Client: Which surface does this antibody Fv cover on its target, a GIY-YIG nuclease family protein from Bradyrhizobium?

Target: MPPYHQRDLQRQSEVPGPLVYLISTDNPEFVKIGFTTRLEGRLKSLQTASHVEPTVHLTIPGTVSLERELHRRFEAARYNREWFRLTEEIKTFIAAEGRG

Starting Fv: VH: QVQLVQSGGEVKKPGASVKVSCKASGYTFKNSEYSWVRQAPGQGLEWMGWIYPFFELTNYEQKFQGRVTMTTDTSTGTAYMELRSLTSDDTAVYYCARDEKPPYYYAIFIGMNVWGQGTTVTVSS VL: DIQLTQSPDSLAVSLGERATINCKSSQSLLSSRYGINSLAWYQQKPGQPPKLLIYWASKRFSGVPDRFSGSGSGTDFTLTISSLQAEDVAVYYCQQSRYLPDTFGGGTKVDIK

Predicted structure:
């Protein structure tokens, strides 16, 4: 018996944009906080560049203003541009926000 | 399909510890968490805590804080819950459960949709 | 912590009749960002682990018969079994996941009258 009712799930490629995403690739100590209107294309690009399937921690409905808010909130953890060290603050945010 | 297979039942004396394992058989997804829930004989469900395997980030119900430890081994797909300083009030069936979602699907936590069979822990002298 | 109060504690219903179970939360479970209520319903038969029936207050999980429906928003939620069958004899639990720690209601035992 499948564990999910597929009609209540939406493929991430079909999630209407805009959205903010938090993902990890080959180095689990870092998370990318980015904005996209087409998540599938972004994930494919990241998979190609990193040679690993990205781990999607969150997708959050929102615009570039939400992305900017999160960048400002987590500024102390910034590694470069859109990549952040995966601090306890960010982990706690991911866990809480994934609950809705 | 994912199944959660738990370690066998245990009889413990007061003051001892128990460590319950929960092995996922089948493919599991990195963005899912394990929850631990127990049920004393004739009683309701009691949430103990959860662990997010990717980070090993935990949250424990306050009554268990300090005597419970939840861990994972992602290489074997196994979650563990250790409960220390057992008393007779800890006699219960202990369940592990997951919110399993397929890759590339968007969903906020929906609930514990996969459950282990339960592990009976009996604490008696 | 969020308290979930289920009522009634037990319920006896004739086969084919409607069973109604209520769950009240001490705080709103509605997420304004996602537009969902983080409330689930579980069924547990003797000697078995719980099974997920309803999530986000009103969505039936895969394989759950149509006679099960969930409704409500905010703090007041209802599980309805529109035509009780013999296999529906079980204990039913609500569970919230909006605020850690997750909490369960006390359960409602449903029997055949």
């Amino acid at each position: 018996m499948p564990p999910y009712h597929q009609r209540d799930l939406q493929r991430q490629s079909e999630v209407p944009g805009p959205l903010v995403y938090l993902i990890s690739t080959d180095n689990p100590e870092f998370v990318k906080i980015g904005f996209t209107t087409r998540l599938e294309g972004r994930l494919k690009s990241l998979q190609t560049a990193s040679h690993v399937e990205p781990t999607v921690h969150l997708t959050i409905p929102g615009t570039v203003s939400l992305e900017r808010e999160l960048h400002r909130r987590f500024e102390a953890a910034r590694y470069n541009r859109e990549w952040f060290r995966l601090t306890e603050e960010i982990k706690t945010f991911i866990a809480a926000e994934g609950r809705g | 399909q994912v199944q959660l297979v738990q370690s066998g039942g245990e009889v413990k004396k007061p003051g001892a510890s128990v460590k319950v394992s929960c092995k996922a058989s089948g493919y599991t997804f990195k963005n899912s968490e394990y929850s631990w829930v127990r049920q004393a004989p004739g009683q309701g469900l009691e949430w103990m805590g959860w662990i997010y395997p990717f980070f090993e980030l935990t949250n424990y119900e306050q009554k268990f804080q300090g005597r419970v430890t939840m861990t994972t081994d992602t290489s074997t797909g196994t979650a563990y819950m250790e409960l220390r300083s057992l008393t007779s009030d800890d006699t219960a069936v202990y369940y592990c459960a997951r919110d399993e979602k397929p890759p590339y699907y968007y969903a906020i936590f929906i609930g514990m949709n996969v459950w282990g069979q339960g592990t009976t822990v009996t604490v008696s002298s | 912590d969020i308290q979930l109060t289920q009522s009634p504690d037990s319920l006896a219903v004739s086969l084919g009749e409607r069973a109604t179970i209520n769950c009240k939360s001490s705080q709103s479970l509605l997420s304004s960002r996602y537009g969902i209520n983080s409330l689930a319903w579980y069924q547990q038969k003797p000697g078995q682990p719980p099974k997920l029936l309803i999530y986000w207050a009103s969505k039936r999980f895969s394989g759950v018969p149509d006679r099960f429906s969930g409704s409500g928003s905010g703090t007041d939620f209802t599980l309805t079994i529109s035509s009780l069958q013999a296999e529906d004899v079980a204990v039913y639990y609500c569970q919230q996941s909006r605020y850690l720690p997750d909490t369960f209601g006390g359960g409602t035992k449903v029997d055949i009258k």

Consultant: It covers the strand around His57, the helix running from Lys91 toward the terminal Gly100, and part of the N-terminal region. All structures and effects here are predicted, and none rests on measurement. Binder residues carry VH or VL, numbered sequentially along each chain; unlabelled residues are the target's. The template is the best design so far, initially your Fv.

Client: What does VH Leu57Lys + VH Tyr104Thr + VH Ile110Val + VL Arg60Ser do to complex formation?

Consultant: It is predicted to be about unaffected, so the template stays. VH Lys57 trades packing on Lys91 for a salt bridge with Glu88, while the small VH Thr104 loses the tyrosine's contact with Leu43. The other two positions have no steady contact. Gains and losses may cancel in the shifted pose.

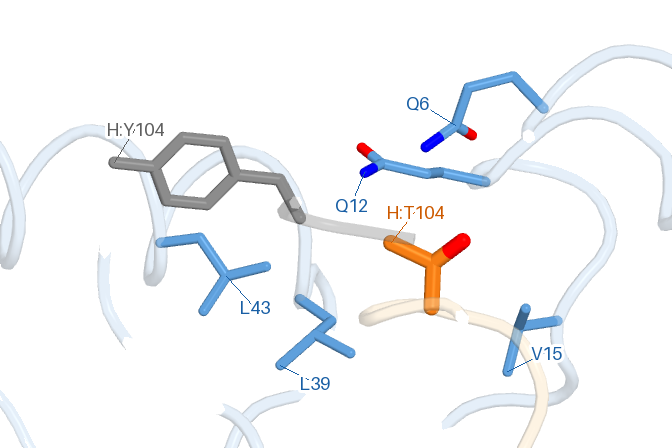
VH Tyr104Thr near Gln6, Gln12, Val15, Leu39 and Leu43, with the old binder laid onto the new pose, the old side chain gray, the new orange and target residues blue. Dashes in these pictures mark polar contacts in a single prediction; the discussion ignores those that don't recur across predictions.

Client: Does VH Phe54Tyr + VH Tyr104Arg + VH Phe109Val + VL Tyr34Arg tend to improve or spoil binding?

Consultant: It is predicted to improve it, and this mutant becomes the template. VL Tyr34 hydrogen-bonded to Glu97; arginine forms a salt bridge there and hydrogen-bonds to the backbone of Thr59, Glu97 and Gly100. VH Arg104 keeps Leu43 and adds salt bridges with Glu40 and Glu53. VH Tyr54 retains Thr55 and His57, and VH Val109 keeps the backbone bond to Gly98, though both lose some packing. Matching positive charges to acidic residues plausibly helps, but no replacement is isolated.

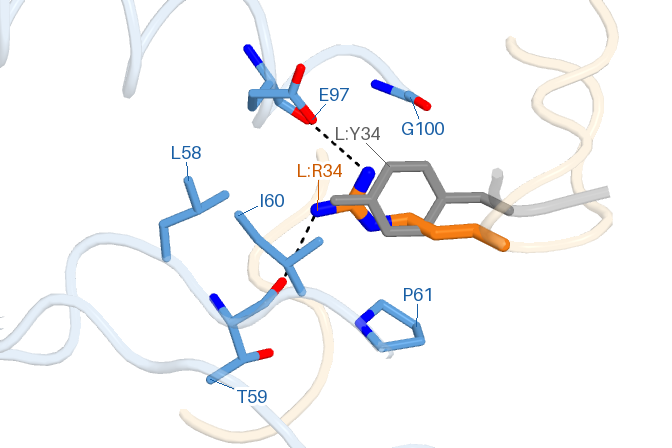
VL Tyr34Arg with Thr59, Pro61, Glu97 and Gly100.

Client: With VH Tyr54His + VH Tyr106Ile + VL Ser97Asp, does the binder become less sticky?

Consultant: Yes, far less sticky by prediction, with no dependable docking. In the template, VH Tyr54 rests on Thr55 and His57, VH Tyr106 hydrogen-bonds to Thr59 through its backbone, and VL Ser97 grazes Arg99. Without a pose, I cannot say which loss matters.

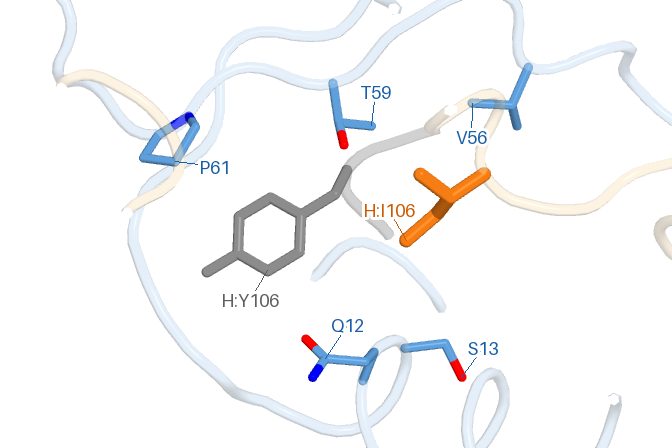
VH Tyr106Ile laid onto the template's pose, near Val56, Thr59 and Pro61.

Client: Should VH Val109Phe + VL Arg34Tyr be considered a gain-of-binding mutant?

Consultant: No, it is predicted to lose binding. Both positions return to their starting residues. VH Phe109 regains packing on Arg99, but VL Tyr34 gives up the salt bridge and backbone bonds, retaining a hydrogen bond to Glu97. That suggests the arginine's network is worth more than the recovered packing.

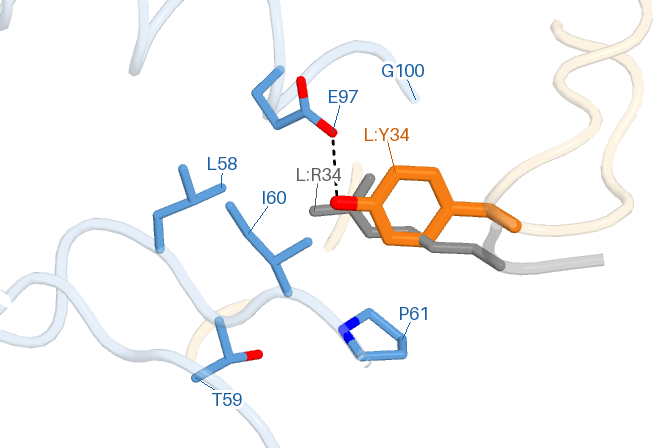
VL Arg34Tyr with Thr59, Pro61, Glu97 and Gly100.

Client: How does complex formation respond to VL Arg34Trp + VL Ser62Met?

Consultant: It is predicted to be disfavoured. VL Trp34 lies against Thr59 and Pro61 but makes none of the arginine's polar bonds. VL Met62 gains a contact with Pro3, where serine had none. Added nonpolar contact apparently cannot make up for those bonds.

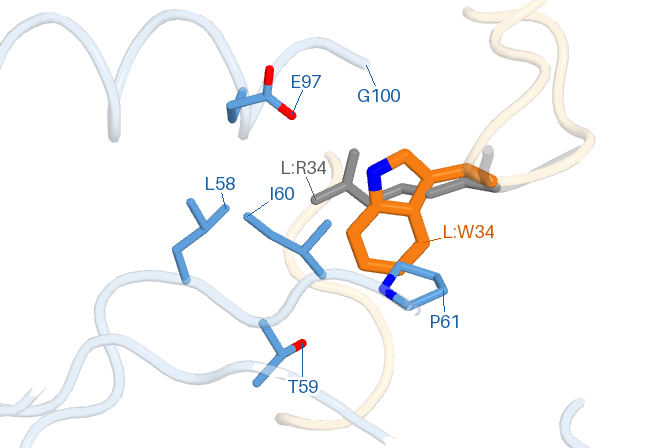
VL Arg34Trp with Thr59, Pro61, Glu97 and Gly100.

Client: Would VH Pro102Tyr + VL Arg34Lys + VL Ser62Asp improve binding or spoil it?

Consultant: It is expected to spoil it. VL Lys34 keeps backbone bonds to Glu97 and Gly100 but loses Thr59 and the salt bridge. VH Tyr102 gives up the proline's packing on Leu9, and VL Asp62 makes no steady contact. The pose moves, and the VH Val109 bond to Gly98 goes. Charge alone may be insufficient: arginine's broad guanidinium group can reach more acceptors than lysine's amine.

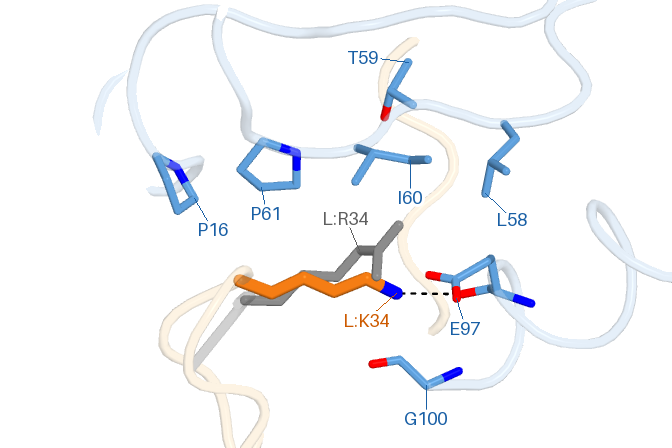
VL Arg34Lys with Thr59, Pro61, Glu97 and Gly100.

Client: Is the binder less sticky with VL Ser31Asn + VL Ser97Glu + VL Asp102Trp?

Consultant: Yes, it is modelled as less sticky. VL Asn31 preserves the serine's contacts with Gly100, and VL Glu97 still only grazes Arg99. VL Trp102 exchanges a salt bridge with Arg99 for packing, which seems the likeliest cost.

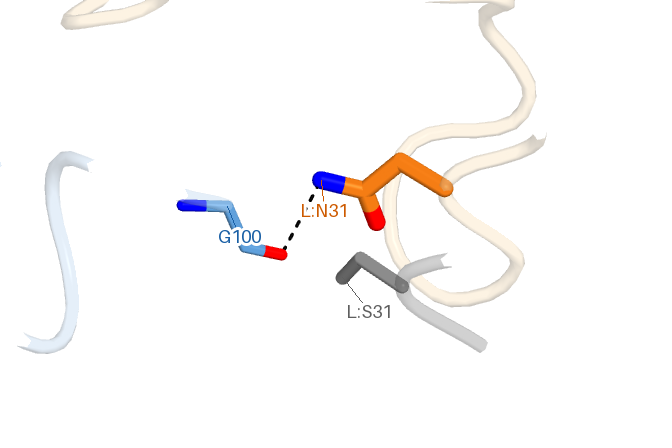
VL Ser31Asn beside Gly100.

Client: Does VH Pro103Phe + VL Arg34Gln + VL Arg98Phe count as gaining binding?

Consultant: No, the predicted loss is large, and the Fv finds no reliable position. VH Pro103 and VL Arg98 only brush the target in the template. Removing the well-connected VL Arg34 is therefore a suspect, though altered loop shapes could also contribute.

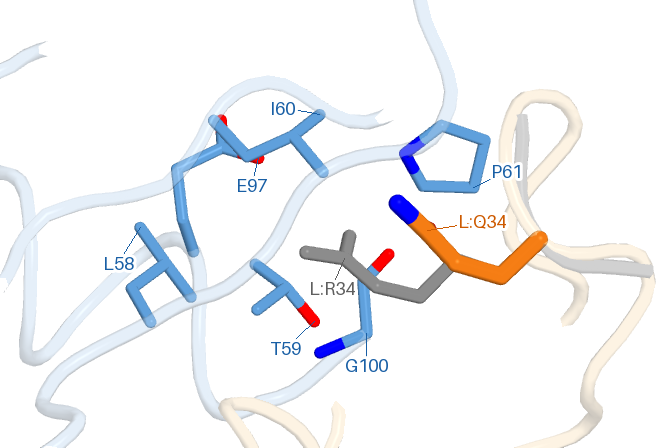
VL Arg34Gln laid onto the template's pose, near Thr59, Glu97 and Gly100.

Client: What is the outlook for complex formation with VH Leu57Glu + VH Lys101Tyr + VH Tyr106Ile + VL Ser62Leu?

Consultant: It is predicted to be strongly disfavoured, with no trustworthy pose. The mutant removes the leucine resting on Lys91, a lysine grazing His57 and Gly98, and the tyrosine bonded to Thr59; VL Ser62 had no steady contact. Both mutants carrying VH Ile106 fare badly, hinting that a beta-branched residue suits this position poorly, but neither isolates it.

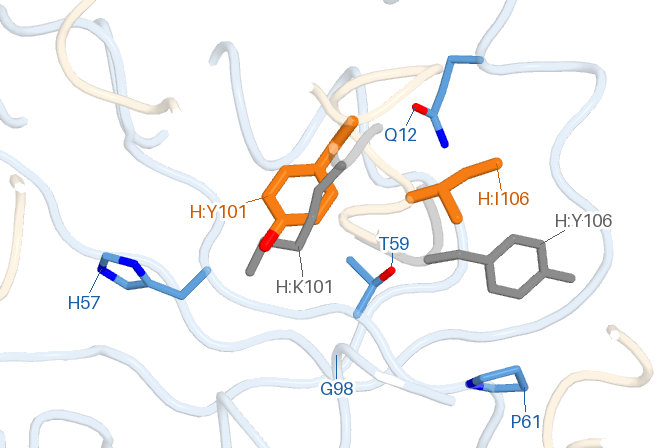
VH Tyr106Ile + VH Lys101Tyr near His57, Thr59, Pro61 and Gly98.

Client: Is VH Phe55Asn + VL Tyr55Arg likely to improve or spoil binding?

Consultant: It is predicted to spoil it badly, leaving the docking uncertain. VH Phe55 sits among His57, Leu86, Lys91 and Ile94, whereas VL Tyr55 merely skims Asp8 and Leu9. A small polar asparagine probably cannot fill that largely nonpolar patch.

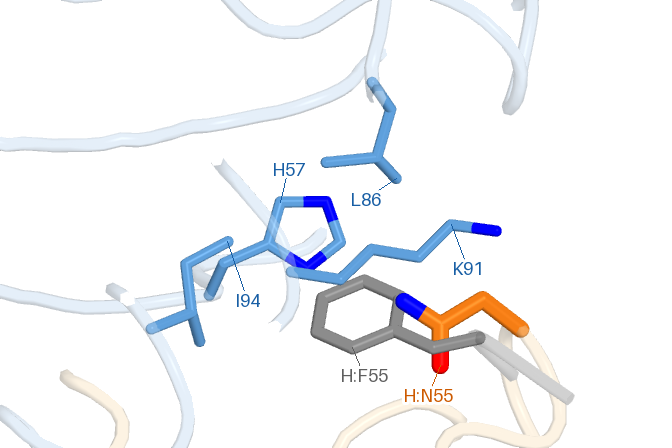
VH Phe55Asn with His57, Leu86, Lys91 and Ile94.

Client: Does VH Pro53Val + VH Ala107Gly make the binder less sticky?

Consultant: No, it is predicted to become much stickier, and this is the new template. VH position 53 has no steady contact either way, and VH Gly107 loses most of the alanine's contact with Leu58. The pose shifts, however: VH Arg104 pairs with Glu14 and releases Glu53, while VH Tyr106 settles on Leu39 and Val56. The replacements may work indirectly, by letting the loops reseat.

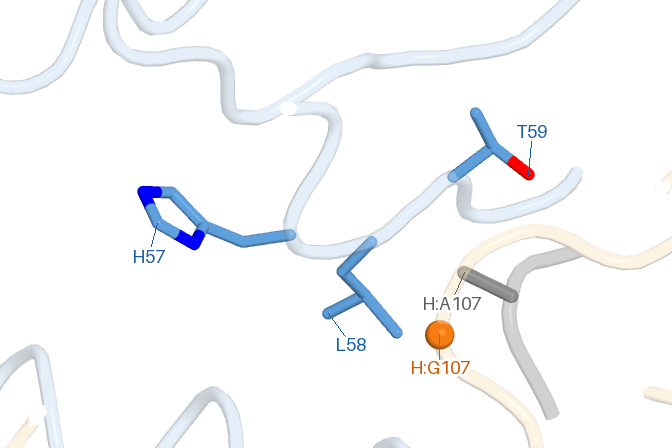
VH Ala107Gly beside His57, Leu58 and Thr59.

Client: Is VH Thr28Gly + VH Leu57Phe a gain-of-binding mutant?

Consultant: No, it is expected to lose a great deal. VH position 28 makes no steady contact. VH Phe57 presses on Lys91, Thr92 and Ala95, which leucine only brushed, but the pose moves. VH Arg104 loses Glu14, VH Tyr106 loses Leu39, and VH Glu33 loses Arg99. Extra local packing may come at the expense of the overall fit.

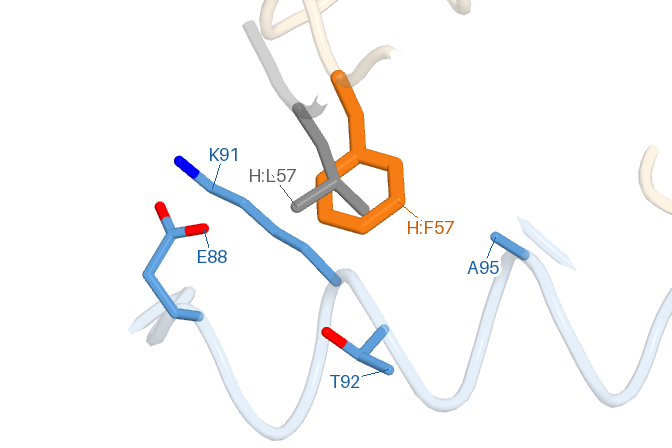
VH Leu57Phe with Glu88, Lys91, Thr92 and Ala95.

Client: How does VH Tyr54Arg + VH Pro103Arg + VH Ile108Met + VL Arg34Tyr affect complex formation?

Consultant: It is predicted to be disfavoured. VH Arg54 largely loses the ring's packing on Pro28, Thr55 and His57, VH Met108 leaves Gly98, and VL Tyr34 again lacks the backbone bonds and salt bridge. VH Arg103 adds only a faint contact with Thr59. Any of these losses could contribute.

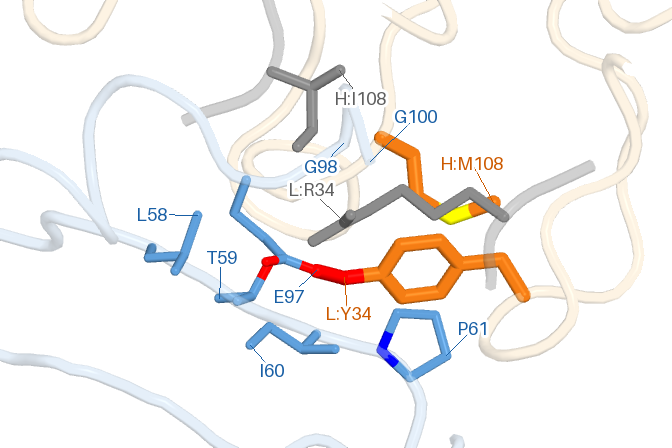
VL Arg34Tyr + VH Ile108Met near Thr59, Pro61, Glu97, Gly98 and Gly100.

Client: Does VH Tyr27Phe + VH Gly107Lys + VL Asp102Pro improve or spoil binding?

Consultant: The prediction is that it spoils it. VH Lys107 gains packing along Val56 to Leu58 and a bond to the Val56 backbone, yet the Glu14 and Leu39 contacts vanish as the pose shifts. VL Pro102 loses the salt bridge with Arg99, and VH position 27 has no steady contact. Either the added bulk or the lost acid could be responsible.

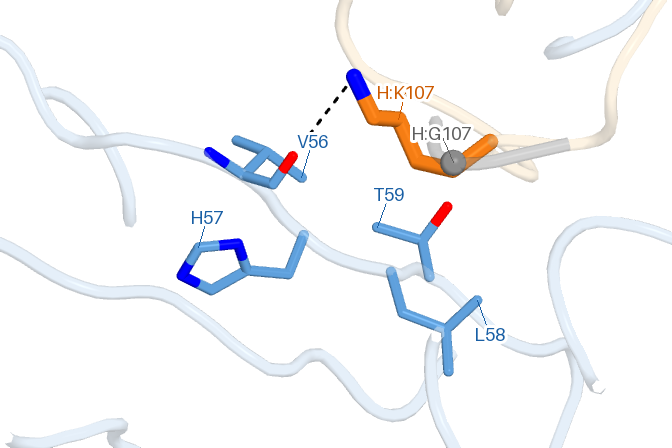
VH Gly107Lys with Val56, His57, Leu58 and Thr59.

Client: Is the binder any less sticky with VH Leu57Ile + VL Ser38Arg?

Consultant: Yes, much less in the prediction. VH Ile57 rests more firmly on Lys91, but VL Arg38 loses the serine's hydrogen bond to the Arg99 backbone. The VH contacts with Gly98 and the salt bridge with Glu14 also go. A long positive side chain beside Arg99 may crowd or repel it.

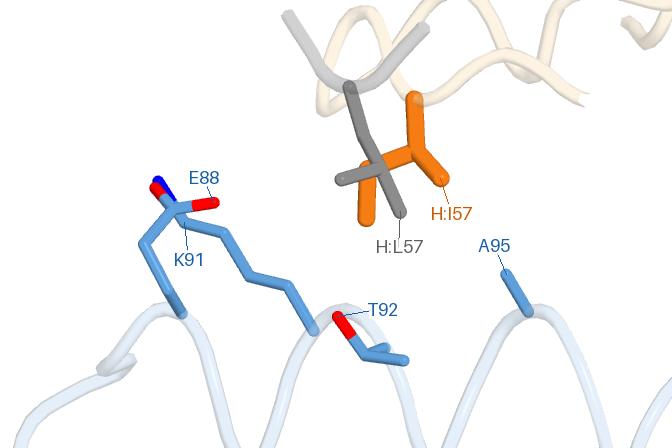
VH Leu57Ile with Glu88, Lys91, Thr92 and Ala95.

Client: Should VH Tyr52Ile + VH Pro103Lys + VH Ile108Leu be considered a gain of binding?

Consultant: Yes, it is predicted to gain binding and becomes the template. VH Ile52 packs on Ala95, which tyrosine only grazed; VH Leu108 keeps Gly98; and VH Lys103 just reaches Glu53. VH Trp50 and VH Val109 now lie against Arg99. Closer packing along the helix may outweigh the lost bonds from VH Glu33 to Arg99 and VH Tyr106 to Thr59.

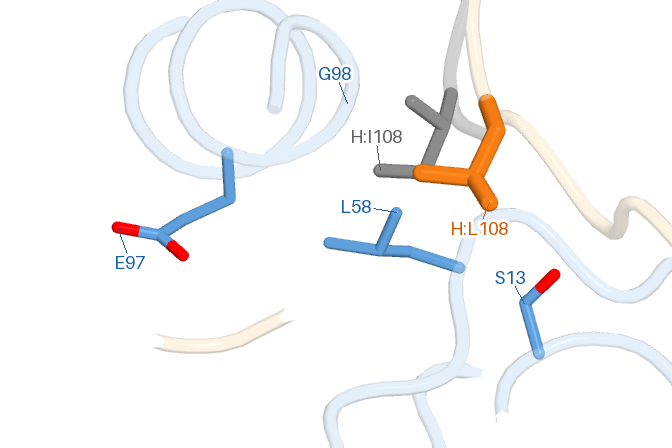
VH Ile108Leu near Leu58, Glu97 and Gly98.

Client: Which design comes out best overall?

Consultant: That last mutant, predicted to bind far better than the start, with a confidently modelled interface. It carries VH Tyr52Ile + VH Pro53Val + VH Phe54Tyr + VH Pro103Lys + VH Tyr104Arg + VH Ala107Gly + VH Ile108Leu + VH Phe109Val + VL Tyr34Arg.

Final Fv: VH: QVQLVQSGGEVKKPGASVKVSCKASGYTFKNSEYSWVRQAPGQGLEWMGWIIVYFELTNYEQKFQGRVTMTTDTSTGTAYMELRSLTSDDTAVYYCARDEKPKRYYGLVIGMNVWGQGTTVTVSS VL: DIQLTQSPDSLAVSLGERATINCKSSQSLLSSRRGINSLAWYQQKPGQPPKLLIYWASKRFSGVPDRFSGSGSGTDFTLTISSLQAEDVAVYYCQQSRYLPDTFGGGTKVDIK

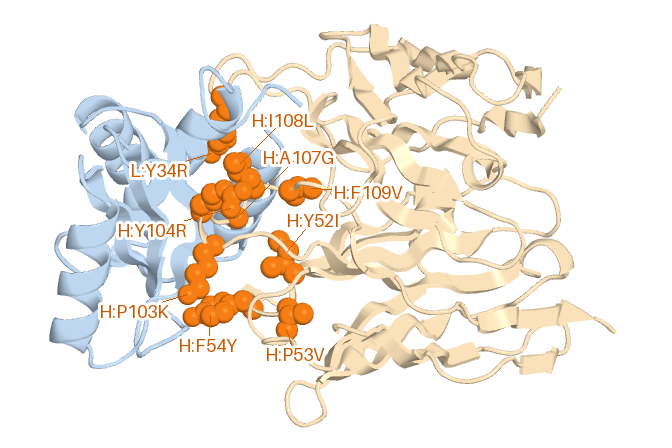
The whole final complex, with the target pale blue, the binder pale orange and side chains differing from the start as orange spheres.

Client: So what does this target want from a binder?

Consultant: The predictions favour a polar grip on its C-terminal end: arginine at VL 34 for the backbone of Thr59, Glu97 and Gly100, VL Arg33 for the charge of Glu97, and VL Ser38 and VL Asp102 for Arg99. They favour aromatic rings at VH 54 and 55 around His57 and Leu86, with aliphatic residues at VH 52 and 57 against the helix. In the third VH loop, they favour Arg104 reaching Glu14, Tyr106 on Leu39 and Val56, glycine at 107, and a backbone bond from VH Val109 to Gly98.

Since replacements always come in groups, the warnings are inferences. The predictions argue against replacing VL Arg34, VL Asp102, VH Phe55 or VH Tyr106, and against bulk at VL 38, VH 57 or VH 107, where a side chain can disturb contacts elsewhere in the interface.